Substitutions in a helical minibinder against RsfS

A tryptophan on the β-sheet of the ribosomal silencing factor RsfS from Calorimonas adulescens marks the site studied here, offering its broad indole ring amid aliphatic and acidic neighbours. The binder, a 66-residue miniprotein, approaches this surface with its second and third helices. All structures are computed, and each mutant is judged by a prediction model's score for the interface rather than by experiment.

Target sequence: MVDNPLEIAQCIADVMEDKKAEDIVILEIKDLTVIADYFVICTGKNATHVSSICDSIQEKMEENGIKVGHIEGLRSNNWILMDYGSVVAHIFSPADRGFYNLDRIWADAKRLSYK

Starting binder: MSEAEEMEAEFEELVKQAPPEQREILSGLLKLFRRKAKRIKEKGKVAQLLRYLKILLEIGKPAARQ

The two are predicted to dock like this:
Amino acid sequence: MVDNPLEIAQCIADVMEDKKAEDIVILEIKDLTVIADYFVICTGKNATHVSSICDSIQEKMEENGIKVGHIEGLRSNNWILMDYGSVVAHIFSPADRGFYNLDRIWADAKRLSYK
Amino acid sequence: MSEAEEMEAEFEELVKQAPPEQREILSGLLKLFRRKAKRIKEKGKVAQLLRYLKILLEIGKPAARQ
């Protein structure tokens, strides 16, 4: 039930919204790259907020029986990458969100509404 | 050396040239690629692999030149 990639992406985005993350986007990339089916992207206000969002995603996903495979970026908390296999979450600081501009790089990706 | 291997090596060099703060996450992107690429090569999806490598280079080049 909660194990298809889209539902996983939506669950992660719901946590991001609950934690007051900004600029939350779900990108459908399964036909564009081999890395994942979806990216879920948000911006935290600062490194502490970025870390808090990451912790909350892990807690919620484990309640659903889903353990993260790998996490990158925990030393600086300026950009955290959470690899859930078919879904990859990206949590950015404001400066890194603008600089790397994954939204522009993936402009061809379908953006999904979440609620 | 295949085209994919050449592009991966180019990205790895860009990671090494990047400022220390950016190097952590760029190295993380390389690790993500390597974890996924092995399985995808086994399924013969070379075009998608090359497409992602081009994106990695697009991310890495501006970072390395800061």

Each mutant is made from, and compared with, the baseline, meaning the best design so far. Substitutions always refer to the binder.

1. Q22R and L32F alter helix 2, where Q22 grazes target F99 and Y100, and L32 rests on target I35 and D83. The result is a large predicted gain, and the pair becomes the baseline. R22 packs on target F99, while F32 keeps the leucine's partners and adds target L81 and V88. The ring plausibly covers this hydrophobic patch more fully, although neither substitution is tested alone.

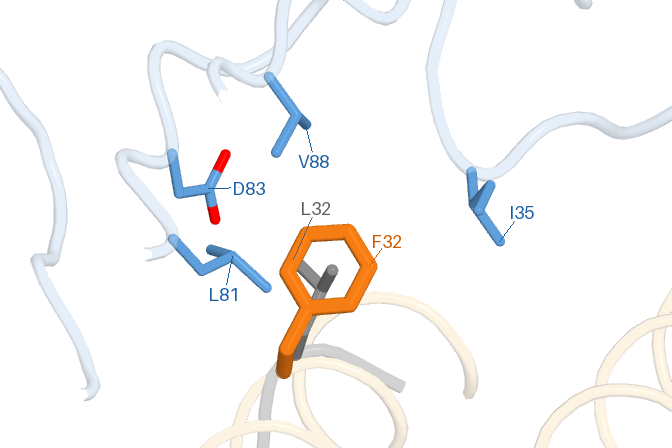
L32F beside target I35, L81, D83 and V88, with the old side chain gray, the new one orange and target residues blue. Only one of the repeated predictions is pictured each time, with dashes for its possible hydrogen bonds; some don't hold up in repeat predictions, and the text doesn't count them.

2. R39S shortens a helix 2 residue that has no stable contact with the target. The score is essentially unchanged, and the baseline stands. Serine makes no lasting contact either, suggesting that the interface asks little of this position.

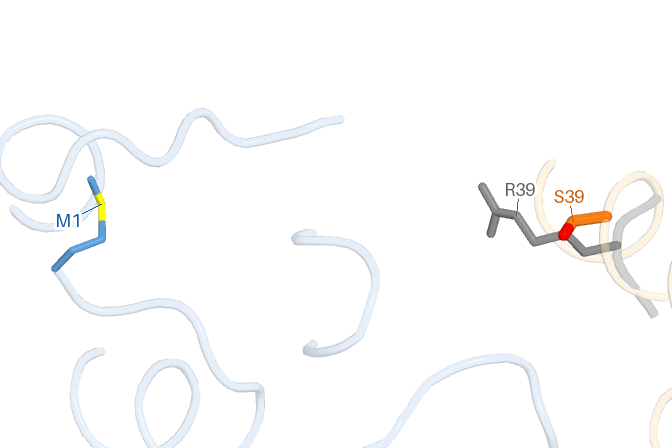
R39S, shown with target M1.

3. E24I replaces a glutamate that lies against target G73 and R75 and hydrogen-bonds to S76 and the backbone of L74, R75 and S76. The mutant is level with the baseline and is not retained. Isoleucine touches only target G73, which binder I25 now also reaches. Either this packing compensates, or the hydrogen bonds matter less than they appear to.

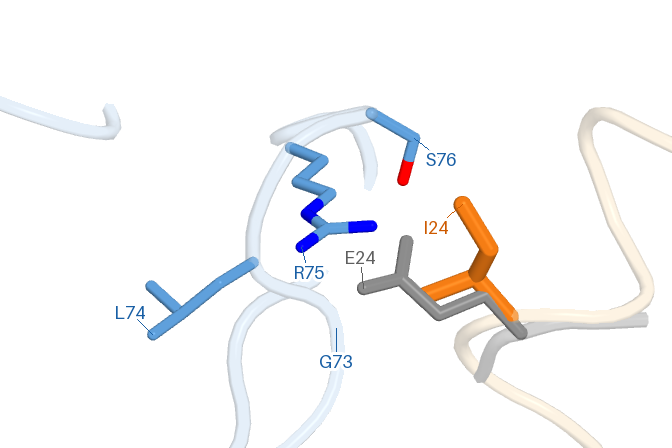
E24I at the target loop of G73, L74, R75 and S76.

4. I25D, Y52W and A63V are combined. Binder I25 packs on target E72 and W79, Y52 packs on I35 and W106, and A63 skims F99 and Y100. A predicted loss follows, so the baseline is kept. W52 preserves the tyrosine's contacts and V63 settles against target F99 and Y100. D25 hydrogen-bonds to target Y100 but brings its charge near D96. Repulsion and poorer hydrophobic cover of target W79 are plausible causes, though unproven in a triple mutant.

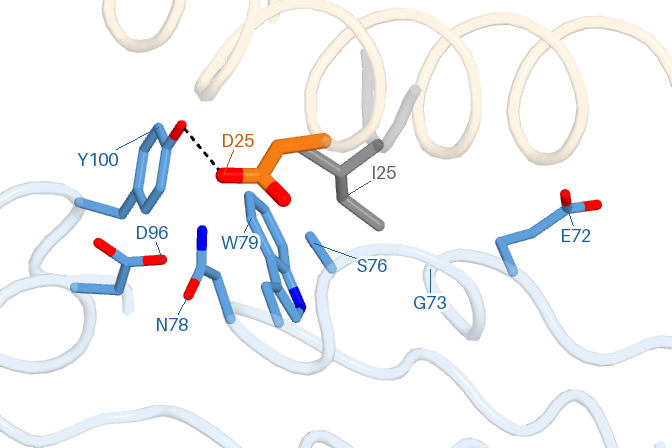
I25D among target E72, G73, S76, N78, W79, D96 and Y100.

5. E24R reverses the charge that meets the target's G73–S76 loop, and K45V changes a helix 3 lysine at the fringe of target V34. The mutant is far inferior by the score and is discarded. The model cannot place the binder with confidence, so no new contacts can be read. An arginine facing target R75 might be repelled, but K45V cannot be excluded as the cause.

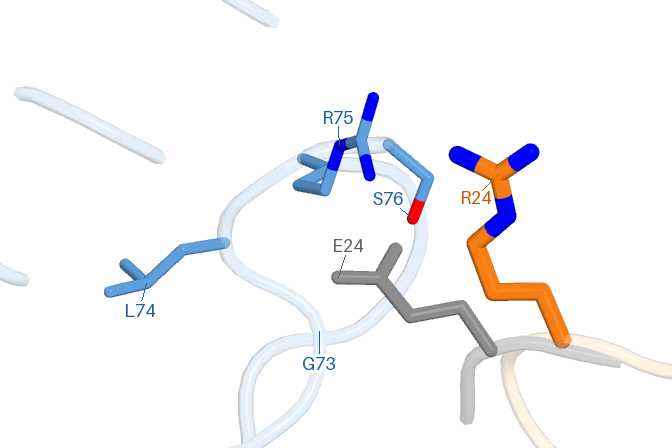
E24R with target G73, L74, R75 and S76.

6. I25L and L29F alter two residues that lie on target W79, while E58N changes one in marginal contact with target I105. The predicted loss is large, and the baseline remains. L25 exchanges target E72 for Y100, F29 adds target L81, and N58 holds no contact. Meanwhile binder Y52 leaves target W106 and I59 leaves W79, which suggests that reshaping helix 2 disturbs the seating of helix 3.

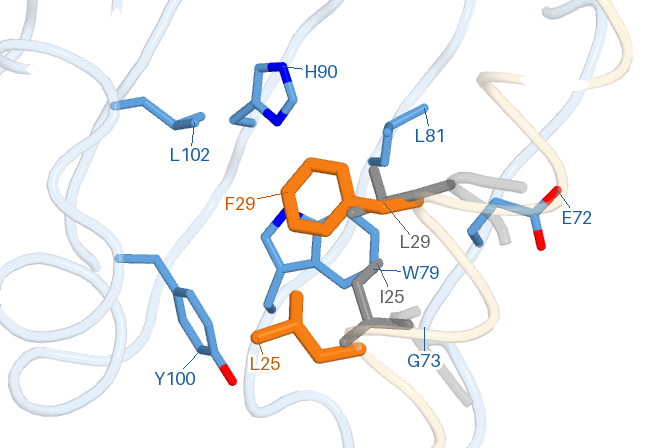
I25L and L29F near target E72, G73, W79, L81, H90, Y100 and L102.

7. K31R, Q48R and P62K come together. K31 only brushes target E72, Q48 touches T33 and hydrogen-bonds to the V34 backbone, and P62 hardly reaches F99. This mutant is superior by the score, and all three substitutions enter the baseline. R31 forms a salt bridge with target E72, R48 packs on V34, and K62 packs on F99 and hydrogen-bonds to its backbone. Charge pairing and removal of a helical proline could both help, but their shares are unknown.

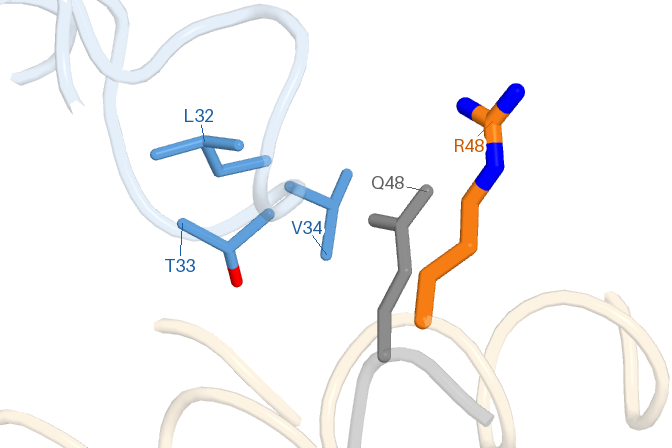
Q48R beside target L32, T33 and V34.

8. I25W enlarges the isoleucine that sits on target E72 and W79. The score falls steeply, and the substitution is dropped. Tryptophan contacts target W79 and Y100, while neighbouring binder E24 loses its packing on G73 and its hydrogen bonds to the L74 and R75 backbone. The indole probably needs more room than is available and shifts this end of the helix.

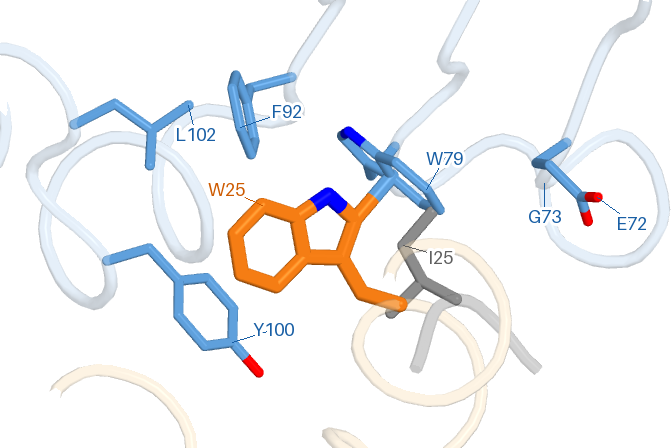
I25W among target E72, G73, W79, F92, Y100 and L102.

9. R35E reverses an arginine that packs against and hydrogen-bonds to target H70 and forms salt bridges with E72 and D83. The mutant is inferior by the score, leaving the baseline in place. Glutamate retains only a glancing contact with target H70. An acid is presumably ill suited to a position facing the target's own carboxylates.

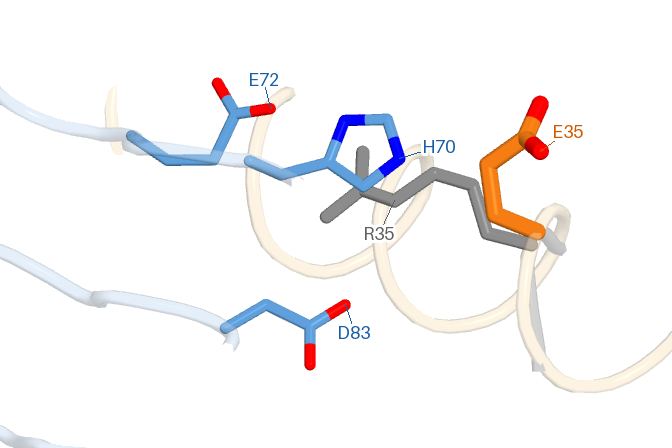
R35E with target H70, E72 and D83.

10. S2T adds a methyl group near the binder's amino terminus, where serine has no persistent target contact. There is a predicted gain, and T2 joins the baseline. Threonine also stays clear of the target, so the contacts do not explain the result.

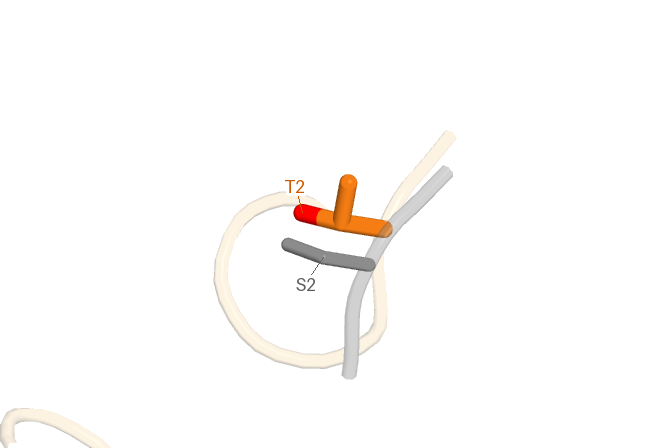
S2T, with no target residue close enough to be drawn.

11. K36Q neutralises a lysine that packs on target I35, pairs with D83 and hydrogen-bonds to the G85 backbone. The outcome is a large predicted loss, and lysine is kept. Glutamine preserves the packing and the G85 bond, even adding a hydrogen bond to the target I35 backbone, but forfeits the salt bridge. Neutral hydrogen bonding thus seems a poor replacement for positive charge beside target D83.

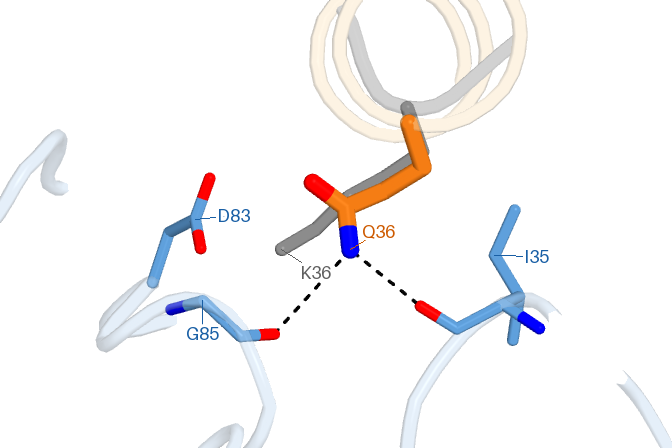
K36Q beside target I35, D83 and G85.

12. R31I, F32Y and E58W change, respectively, the salt bridge to target E72, the ring on I35, L81, D83 and V88, and a contact with I105. By the score the combination is far inferior, and it is set aside. I31 scarcely reaches target E72, Y32 keeps its packing and hydrogen-bonds to the I35 backbone, and W58 stays on I105. The lost ion pair or the cost of burying a hydroxyl may be responsible.

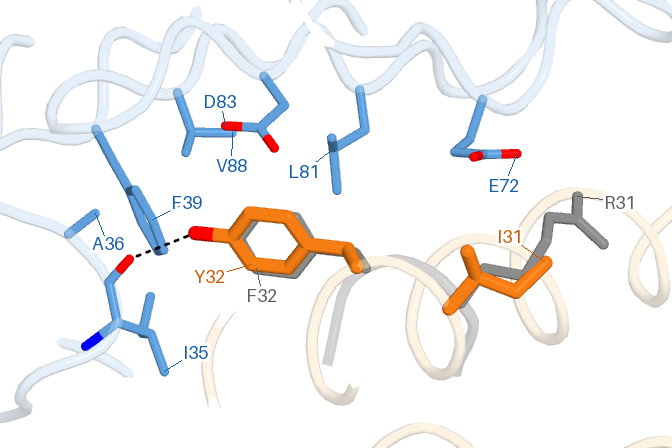
F32Y and R31I with target I35, A36, F39, E72, L81, D83 and V88.

13. F33V shrinks a residue at the edge of target I35, and K36W replaces the lysine held by target D83 and G85. A large predicted loss leaves the baseline unchanged. V33 makes no stable contact, and W36 merely packs on target I35. The missing salt bridge echoes K36Q, although losing F33 may also weaken the binder's own packing.

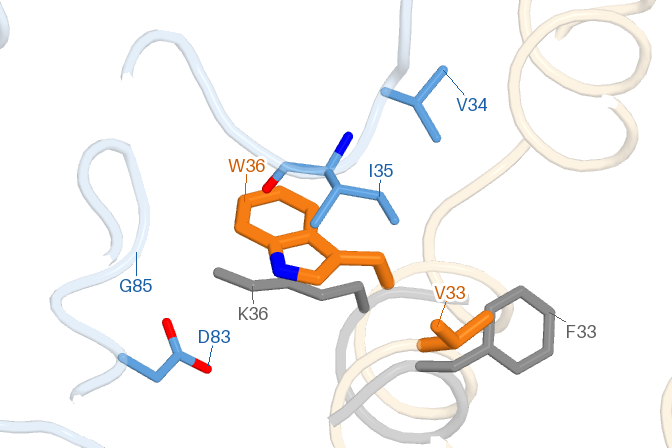
K36W and F33V near target V34, I35, D83 and G85.

14. I55A trims a helix 3 isoleucine that packs on target I105 and W106. The mutant proves superior by the score and becomes the baseline. Alanine touches only target W106, but binder R51 now packs on that ring and hydrogen-bonds to the I105 backbone. The smaller residue may let helix 3 sit closer, apparently outweighing the loss of binder R35's salt bridge to target D83.

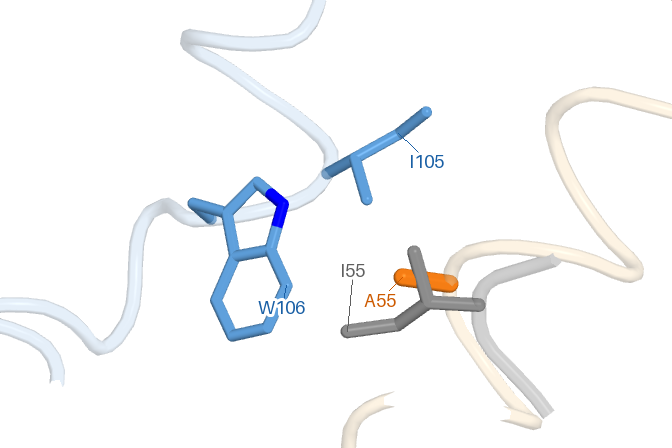
I55A against target I105 and W106.

15. R22H exchanges the arginine lying on target F99 for a histidine. The score barely moves, and arginine stays. H22 packs on target F99 and Y100 and hydrogen-bonds to the latter. Both side chains have flat groups that can rest against aromatic rings, which may explain their equivalence.

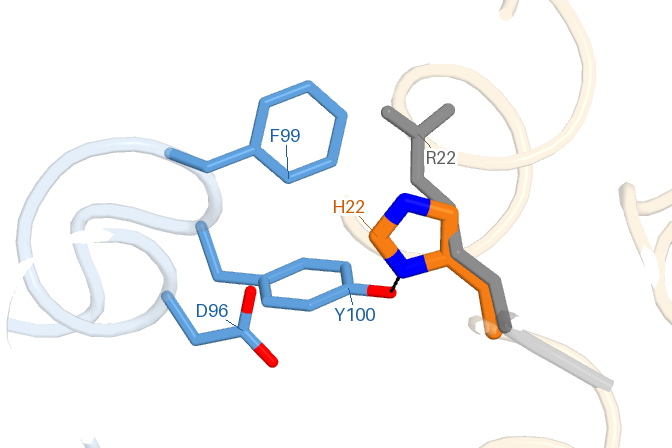
R22H with target D96, F99 and Y100.

16. F33M alters the residue bordering target I35, and Y52K replaces the ring spanning target I35 and W106. The pair is far inferior by the score and is not adopted. M33 has no lasting contact, while K52 keeps target W106 and pairs with D108 but leaves I35. Binder R51 also loses its hold on target L32 and the I105 backbone. The new salt bridge seems not to replace aromatic packing, though F33M may contribute.

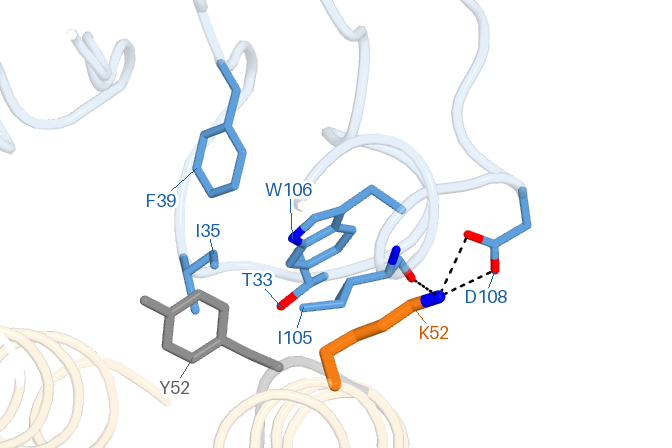
Y52K among target T33, I35, F39, I105, W106 and D108.

17. R22E, E24A and K62E affect the arginine on target F99, the glutamate at the G73–S76 loop, and the lysine that now packs on F99 and Y100 and hydrogen-bonds to the Y100 backbone. The predicted loss is large, and none is carried forward. A24 lets go of the loop, E62 touches only target F99, and E22 hydrogen-bonds to Y100 but approaches D96. As with D25, repulsion from target D96 is one possible cause.

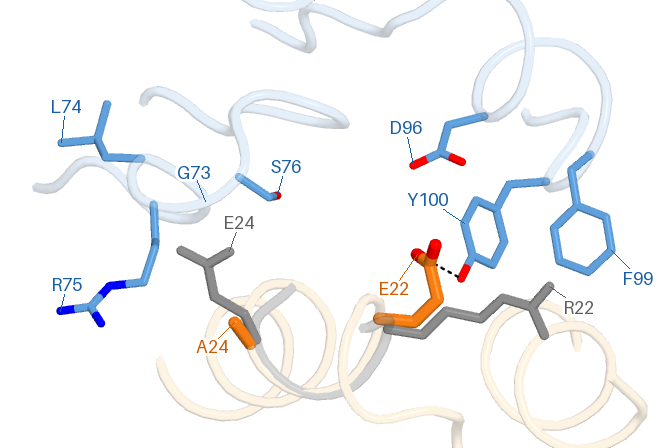
E24A and R22E with target G73, L74, R75, S76, D96, F99 and Y100.

18. K62T shortens the same lysine on target F99 and Y100. The score shows no appreciable change, and the baseline is retained. Threonine packs on target F99 alone, so the lysine's charge and its hydrogen bond to the backbone appear dispensable.

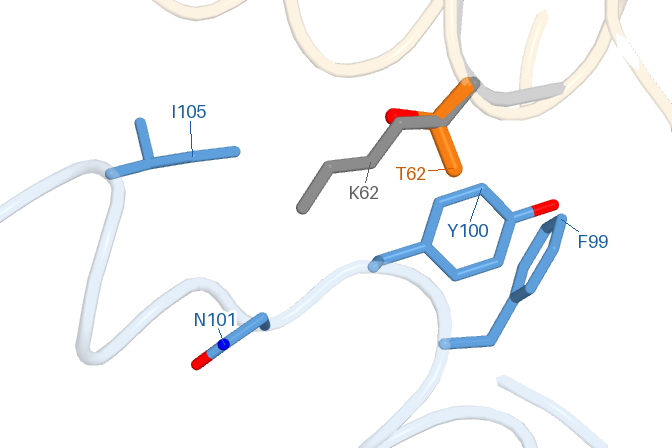
K62T beside target F99, Y100, N101 and I105.

The best design is mutant 14, which carries S2T, Q22R, K31R, L32F, Q48R, I55A and P62K. It is far superior to the starting binder by the score, and its interface is predicted with confidence.

Final binder: MTEAEEMEAEFEELVKQAPPERREILSGLLRFFRRKAKRIKEKGKVARLLRYLKALLEIGKKAARQ

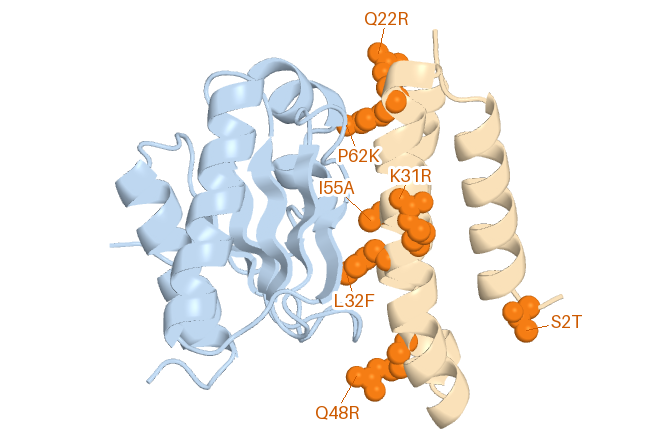
The final complex, with the target pale blue, the binder pale orange and side chains that differ from the start as orange spheres.

The predictions favor a hydrophobic centre bordered by positive charge. On helix 2, binder I25 and L29 cover target W79, and F32 covers target I35, L81 and V88. Binder K36 pairs with target D83, and R31 and R35 with target E72, the evidence being firmest for K36 and R35. On helix 3, the predictions favor a small residue at 55 against target W106, alongside R51, the aromatic Y52 and I59, which spans target W79, Y100, L102 and I105. Binder positions 22, 24, 39 and 62 each tolerate at least one alternative. The changes they disfavor are bulk at binder position 25, loss of charge at 36 and an acid at 35, and, less certainly, acids near target D96 and lysine at binder position 52.